Designing a minibinder for a Flavobacteriaceae nuclear transport factor 2 family protein

Target sequence: MKKITSMLVAILCLSVISCKSQNTKNDPAMEKEIKDVVIAFAKAGEERNIAAYDELFHEDFRVIANRYPTPDKTSIIPAAGYIALITKGVIGGNKLEVKFNDIAIAEHSATVRAHFKDENGGGQLVTILLVKNQEDKWQMIADMATQIKK

Starting binder sequence: PNFNIEDEEAKRMLAELFDLMEELANADEDDEEERRRIMEEIDEMQDAIARLQEEREREAAQQ

Co-folded model of the target and the binder:
Amino acid sequence: MKKITSMLVAILCLSVISCKSQNTKNDPAMEKEIKDVVIAFAKAGEERNIAAYDELFHEDFRVIANRYPTPDKTSIIPAAGYIALITKGVIGGNKLEVKFNDIAIAEHSATVRAHFKDENGGGQLVTILLVKNQEDKWQMIADMATQIKK
Amino acid sequence: PNFNIEDEEAKRMLAELFDLMEELANADEDDEEERRRIMEEIDEMQDAIARLQEEREREAAQQ
Repeated sequence: MKKITSMLVAILCLSVISCKSQNTKNDPAMEKEIKDVVIAFAKAGEERNIAAYDELFHEDFRVIANRYPTPDKTSIIPAAGYIALITKGVIGGNKLEVKFNDIAIAEHSATVRAHFKDENGGGQLVTILLVKNQEDKWQMIADMATQIKK
Repeated sequence: PNFNIEDEEAKRMLAELFDLMEELANADEDDEEERRRIMEEIDEMQDAIARLQEEREREAAQQ
């Protein structure tokens, strides 16, 4: 009886360890690469460093403006349009701190949920889609934002 | 994205600007005159929004 009990305890401990080891943990290096892209995106907008976007954006990058600027529509803005808004000073130049809420990686694609926090505690909740290109670099392909107030 | 416009007039102008960007995306690629006209309207609207925001900043600073 004691040997059987000890084996069952050892099996249960291994099962717990296996579950923790397999708990949807991202590769730390890959997660860091993805975080760095998103942080660079926020910084480029703050600095209006539009040259930085060449490396960060997939060629088909889109911004989805849902219920902004007006509450009754959704707009899909191509990369060139978004860059022009930054270049002309229509948007951007504001400091945003990035708080990551979730990062899900599936091979060569990733989903990021984050809070782009402004100085007043508001800002945007974002869902960002990334793809790994043929040069093994992560690039943003979509950014959907919800405005939040605080 | 840096959607940091809060002024209601500037937001209405930005909505019009997004409509122009959609119009450009749907324009006939071979209609260079229509595409050029829409691009000029986009550029003028961007400048107008930027000037309005500068004005709002000056007004806020005087309060």

All structures and binding outcomes here are computer predictions, not measurements.

1. Q: Each variant is compared with the reference, the best binder so far, initially the starting sequence. In which direction, if any, does K11Q/F18L move predicted binding? A: Neither; it stays about level. On the binder's first helix, Gln11 touches target Pro69 as Lys11 did. Phe18 lay against target Pro69, Ser75, Ile77 and Leu85, whereas the smaller Leu18 meets Lys73 and Ile77. Binder Leu14 picks up Leu85, perhaps compensating. Only improvements are carried forward, so the reference stands.

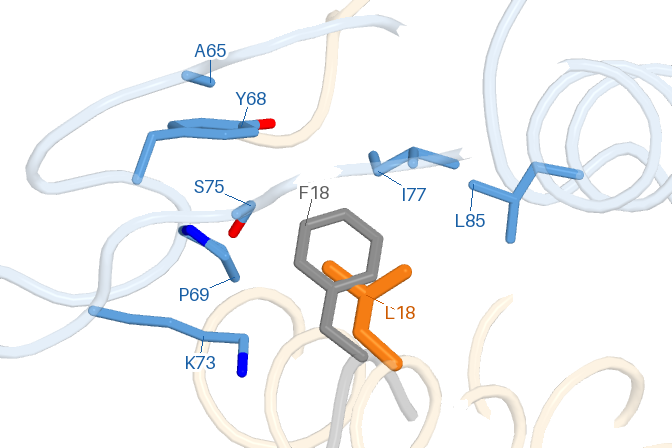
F18L near target Pro69, Lys73, Ile77 and Leu85, with the old side chain gray, the new one orange and target residues blue. Dashes in these pictures mark polar contacts in a single prediction; the discussion ignores those that don't recur across predictions.

2. Q: True or false: with P1I/L14E, the binder is predicted to bind less well than the reference. A: True, by a wide margin. Pro1, at the tip of the binder's N-terminal loop, nestled among target Val63, Tyr82, Gln124, Asp143 and Ala145, while Leu14 on the first helix covered Tyr68 and Pro69. The variant cannot be placed reliably, so its contacts are unknown. Burying a charge against those rings could be costly, but either mutation may be responsible.

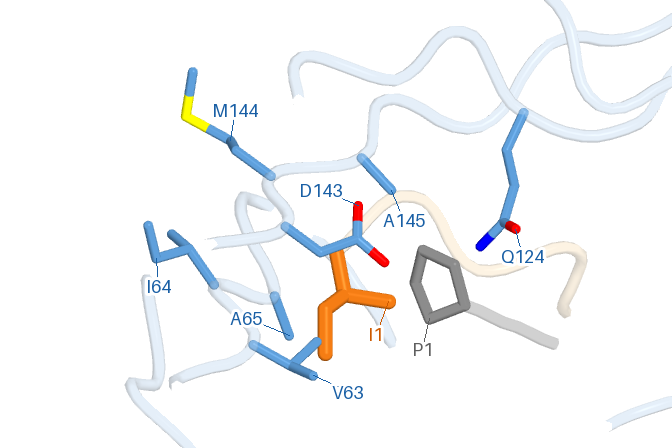
P1I near target Val63, Gln124, Asp143 and Ala145, with the variant overlaid on the reference's pose.

3. Q: Would F18L alone likely compromise the binder's hold on the target? A: Yes, the predicted hold weakens. Binder Leu18 reaches target Pro69, Lys73 and Ile77 but gives up Ser75 and Leu85. An aromatic ring probably spans this largely nonpolar patch better. The same mutation was tolerated alongside K11Q, so the penalty may be modest or depend on context; the contacts do not settle which.

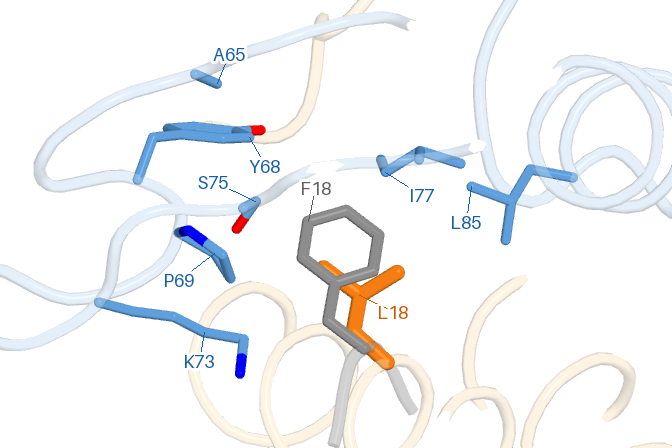
F18L near target Pro69, Ser75, Ile77 and Leu85.

4. Q: For N2S/I49P, what is the direction of any change in predicted binding? A: Sharply downward. Asn2 in the binder's loop hydrogen-bonded to target Tyr82 and Asn94; the shorter Ser2 only rests against Gln124, and neighboring Pro1 loses much of its seat. On the binder's second helix, Pro49 lacks the contact Ile49 made with target Val90, and proline also tends to disrupt helices. Both changes could contribute.

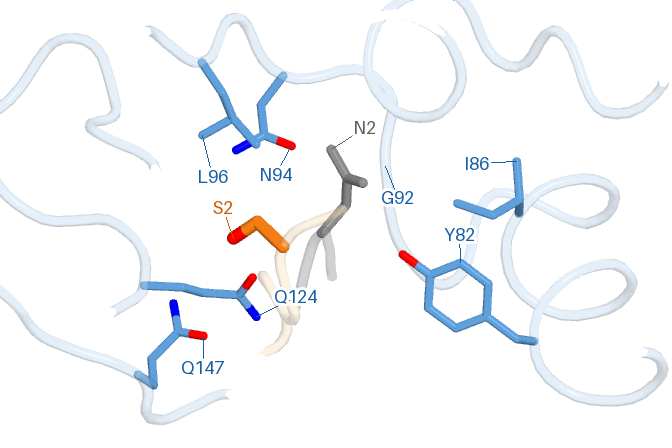
N2S near target Tyr82, Gly92, Asn94 and Gln124.

5. Q: True or false: F3Y lowers predicted binding. A: True. Phe3 in the binder's loop sits among target Val63, Ala65, Tyr68 and Ile91. Tyr3 keeps Tyr68 and Ile91 but loses the other two, along with the backbone hydrogen bond to Gln147. The added hydroxyl probably fits poorly in this hydrophobic pocket and displaces the ring.

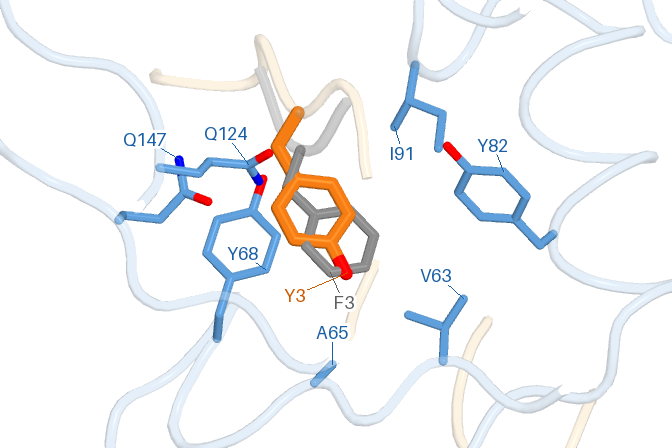
F3Y near target Val63, Ala65, Tyr68, Ile91 and Gln147.

6. Q: Would D19L be expected to loosen the binder's grip? A: Yes, it probably would. Asp19 on the binder's first helix forms a salt bridge with target Lys73, whereas Leu19 finds no lasting partner. A nonpolar side chain cannot replace that attraction, which suggests the negative charge is useful here.

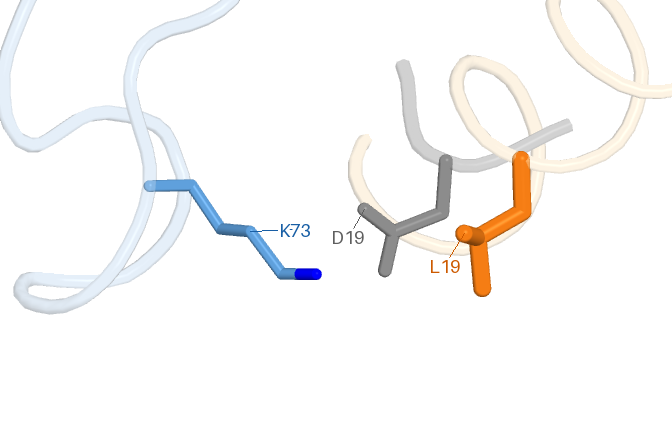
D19L near target Lys73.

7. Q: Which way, if at all, does Q53K shift predicted binding? A: Upward. Gln53 on the binder's second helix only grazed target Gly89 and Val90. Lys53 hydrogen-bonds to the backbone of Val90, and its long reach to that carbonyl plausibly outweighs the repulsion from nearby target Arg48. Q53K is carried forward as the new reference.

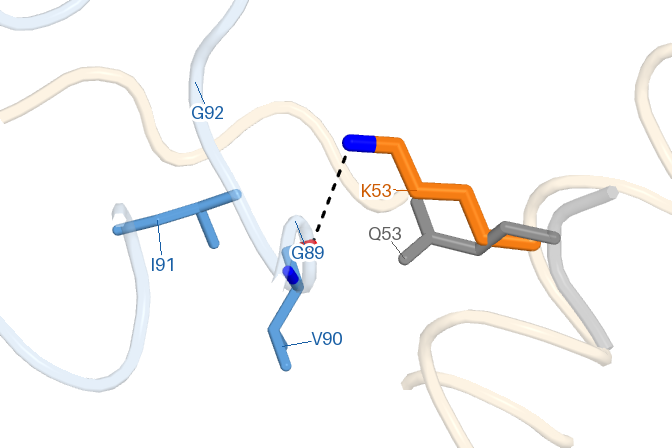
Q53K near target Gly89, Val90, Ile91 and Gly92.

8. Q: True or false: with N2Q, predicted binding falls below that of the reference. A: False; it is about as good. Binder Asn2 hydrogen-bonded to target Tyr82, Gly92, Asn94 and Gln124. Gln2 instead bonds to the backbone of Gly93 and Asn94, reaches Tyr82 through its own backbone, and touches Ile86 and Ile91. The longer amide seems to build an equivalent network. The reference keeps Asn2.

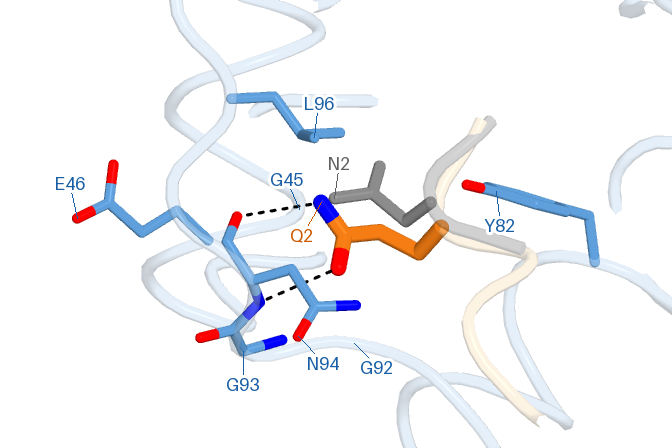
N2Q near target Tyr82, Gly92, Gly93 and Asn94.

9. Q: Is L14F likely to compromise the hold on the target? A: Yes, the modelled hold slackens. Binder Phe14 keeps leucine's contacts with target Tyr68 and Pro69 and adds Leu85 and Val90. However, binder Asn2 loses its side-chain hydrogen bond to Tyr82, and Pro1 its contact with Gln124. The bulkier ring may nudge the loop out of place, so wider contact need not mean a better fit.

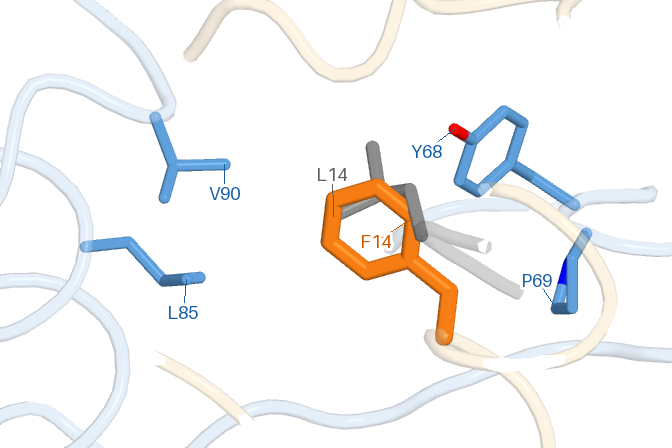
L14F near target Tyr68, Pro69, Leu85 and Val90.

10. Q: For P1S/Q46E, does predicted binding rise, fall or hold steady? A: It holds roughly steady. Binder Ser1 trades much of proline's snug fit for hydrogen bonds to target Gln124 and Asp143. On the second helix, Glu46 retains glutamine's contacts with target Lys88 and Val90 and adds a salt bridge to Lys88. Both mutations may be neutral, or a gain may cancel a loss. Neither is adopted here.

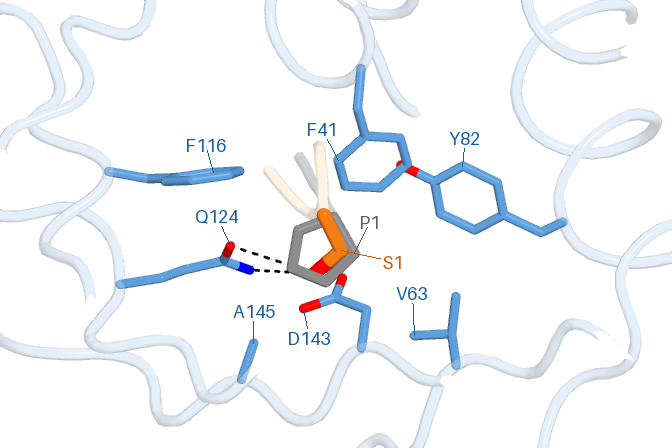
P1S near target Val63, Tyr82, Gln124 and Asp143.

11. Q: True or false: D19E/Q46K is predicted to bind less well than the reference. A: True, and far less well. Binder Glu19 preserves the salt bridge to target Lys73, and Lys46 still lies against target Lys88 and Val90, so the contacts hardly account for the drop. Placing a positive charge beside Lys88 is the likelier cause, although neither mutation is tested alone.

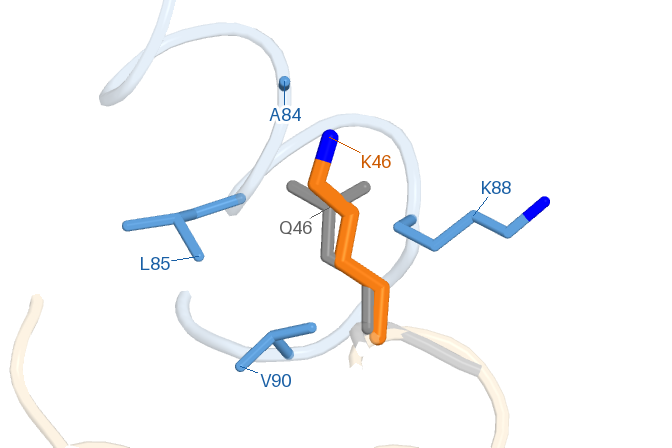
Q46K near target Ala84, Leu85, Lys88 and Val90.

12. Q: Would E22Y/K53R likely weaken the binder's hold? A: Yes, a weaker hold is predicted. In the reference, binder Glu22 forms a salt bridge with target Lys73, which Tyr22 cannot replace. Binder Arg53 exchanges lysine's bond to target Val90 for bonds to the backbone of Gly89, Ile91 and Gly92, still close to Arg48. The lost charge pair may be the cost, but binder Asn2 also loses its side-chain bond to Tyr82, so arginine's own effect is unclear.

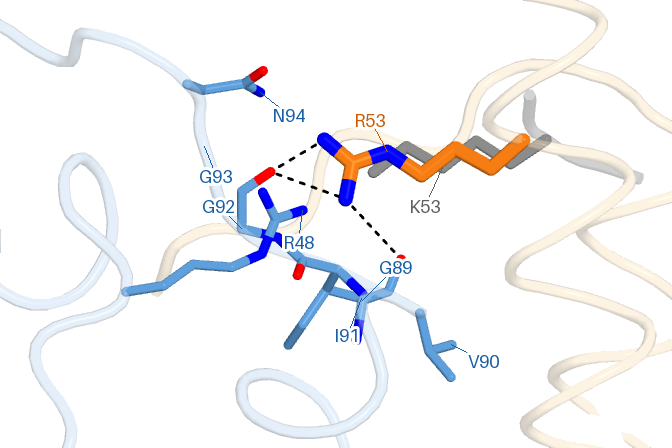
K53R near target Arg48, Gly89, Ile91 and Gly92.

13. Q: What direction, if any, does predicted binding take with N2M/I5F? A: Steeply downward. Binder Met2 has no amide to bond with target Tyr82 and Asn94, and it moves against Val63. Binder Ile5 rested on target Val90 and made a backbone hydrogen bond to Tyr68; Phe5 only brushes Val90. Pro1 also leaves its pocket, suggesting that the two mutations together unseat the loop.

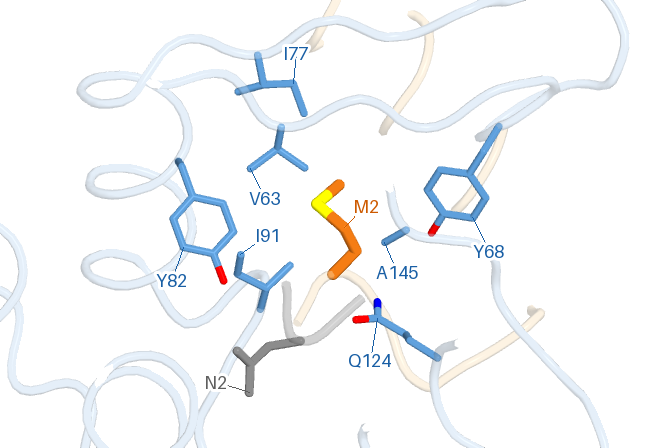
N2M near target Val63, Tyr82, Ile91 and Gln124.

14. Q: True or false: Q46E/A50V leaves predicted binding weaker than that of the reference. A: False; it is stronger. Binder Glu46 gains a salt bridge to target Lys88, joining binder Asp43 and Asp47 around that charge. One helical turn along, Val50 settles against target Val90, which Ala50 scarcely reached. Charge pairing and hydrophobic filling both suit this surface, but Q46E brought no net gain alongside P1S, and the credit cannot be divided. Both mutations join Q53K in the new reference.

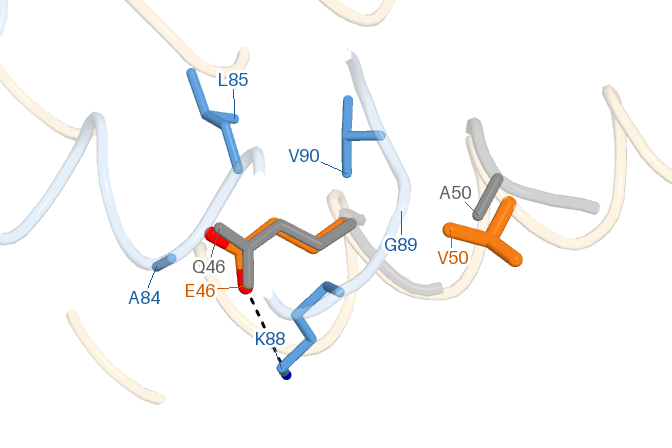
Q46E/A50V near target Lys88, Gly89 and Val90.

15. Q: Would L14Q/I49M be likely to undermine the hold on the target? A: Yes, severely, according to the prediction. Binder Leu14 covered target Tyr68 and Pro69, and binder Ile49 leaned on Val90. No dependable bound arrangement emerges for the variant. As with P1I/L14E, a polar residue at position 14 accompanies the collapse, hinting that this site needs a hydrophobic one, though Met49 may share the blame.

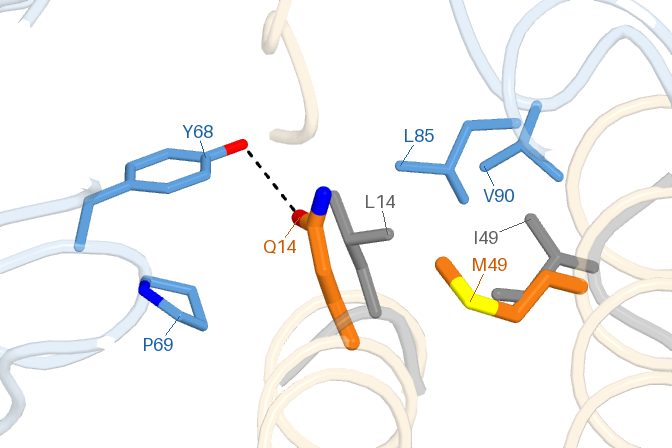
L14Q/I49M near target Tyr68, Pro69, Leu85 and Val90.

16. Q: For E6K/I49L, which way does predicted binding move, if at all? A: Downward. Glu6 in the binder's loop had no consistent target partner, and Lys6 only skims Gln147. Binder Leu49 touches target Val90 as isoleucine did. The contacts leave the decline unexplained; either the charge reversal or the altered branching could matter.

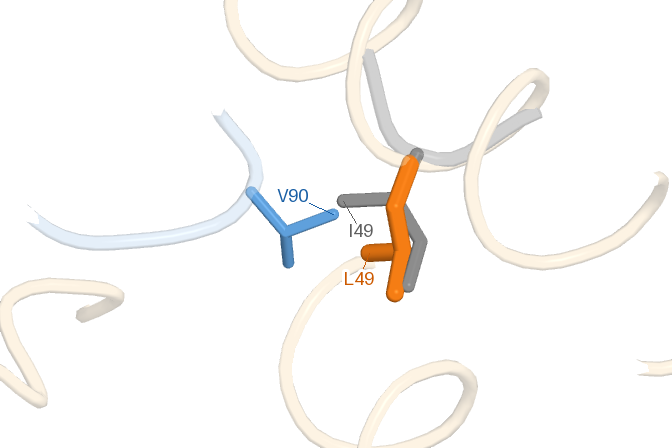
I49L near target Val90.

17. Q: True or false: with L14F/D47N, the binder is expected to bind less well. A: True, and the loss is large. Binder Phe14 touches target Pro69 and Val90 but lets go of Tyr68, while uncharged Asn47 forfeits aspartate's salt bridge to target Lys88. Binder Pro1 also slips from Val63, Tyr82 and Gln124. L14F was already unfavorable in an earlier reference, and losing the charge pair may compound the harm.

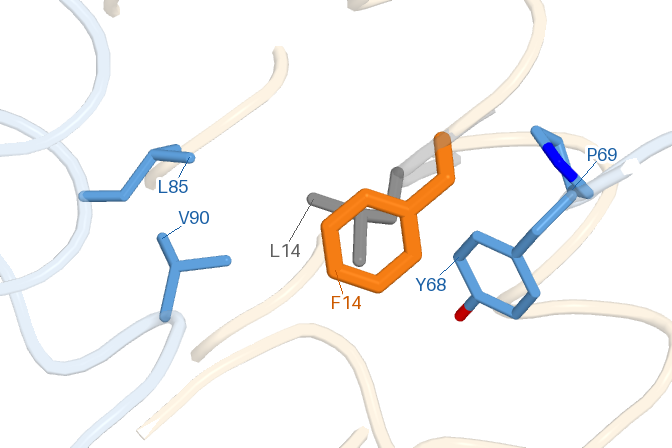
L14F near target Tyr68, Pro69, Leu85 and Val90.

18. Q: Would M21V likely compromise the binder's grip? A: Unlikely; the predicted grip is about the same. Met21 on the binder's first helix touches target Gly81 and Leu85, whereas Val21 meets Ile77. One nonpolar contact apparently substitutes for another, so this position seems to have some latitude. The reference retains Met21.

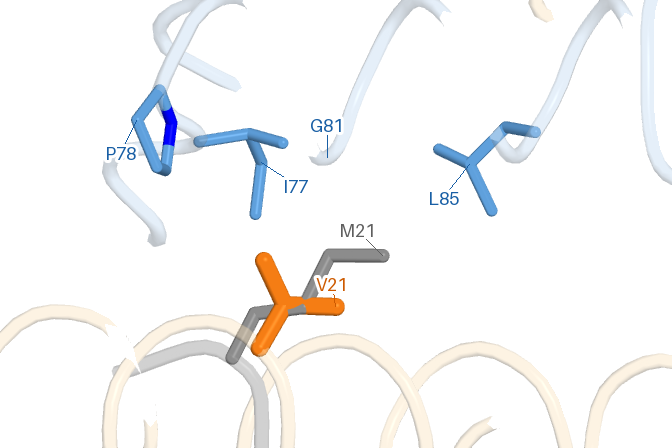
M21V near target Ile77, Gly81 and Leu85.

19. Q: With N2Y/D47E, is predicted binding higher, lower or unchanged? A: Lower. Binder Tyr2 lies against target Asn94 and Leu96 without any of asparagine's hydrogen bonds. Binder Glu47 keeps its negative charge yet loses the salt bridge to target Lys88, suggesting that side-chain length matters too. Either loss could explain the result, and the reference stands.

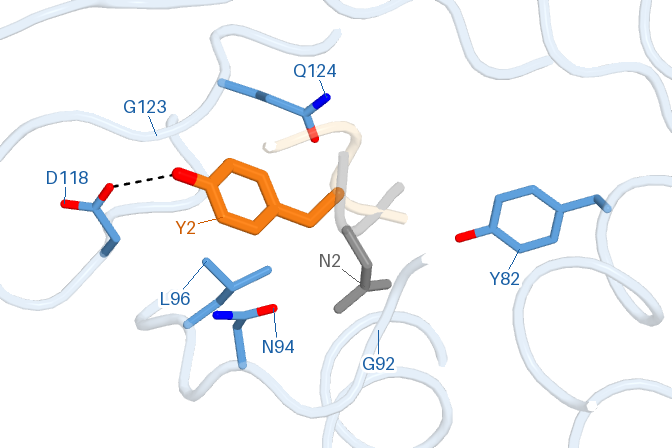
N2Y near target Tyr82, Gly92, Asn94 and Leu96.

The best design overall is variant 14, which differs from the start by Q46E/A50V/Q53K and has a confidently modelled interface and better predicted binding.

Final binder sequence: PNFNIEDEEAKRMLAELFDLMEELANADEDDEEERRRIMEEIDEMEDAIVRLKEEREREAAQQ

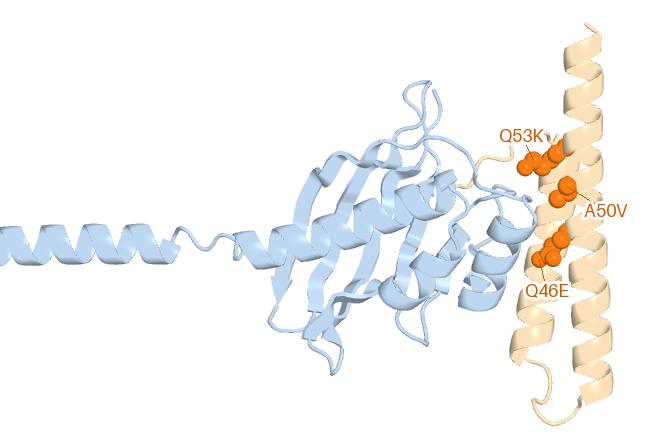
The final complex, with the target pale blue, the binder pale orange and side chains that differ from the start shown as orange spheres.

The predictions favor a binder whose N-terminal loop stays seated in the target's pocket. That means proline at position 1, though serine is tolerated alongside Q46E; an amide, asparagine or glutamine, at 2 near target Tyr82 and Asn94; and phenylalanine at 3 against target Val63, Ala65, Tyr68 and Ile91. Isoleucine at 5 is worth keeping.

On the binder's first helix, they favor Leu14 and Phe18 over the nonpolar patch around target Pro69, and acidic residues at 19 and perhaps 22 facing target Lys73. Position 21 accepts methionine or valine. On the second helix, the favored arrangement sets Asp43, Glu46 and Asp47 around target Lys88, Ile49 and Val50 against target Val90, and Lys53 within reach of the Val90 backbone.

The predictions argue against a hydroxyl on the ring at binder position 3, extra bulk at 14 and a nonpolar residue at 19. Less certainly, because these mutations came in pairs, they discourage losing the amide at 2, polarity at 14, a positive charge at 46, and replacing Asp47 or Ile49.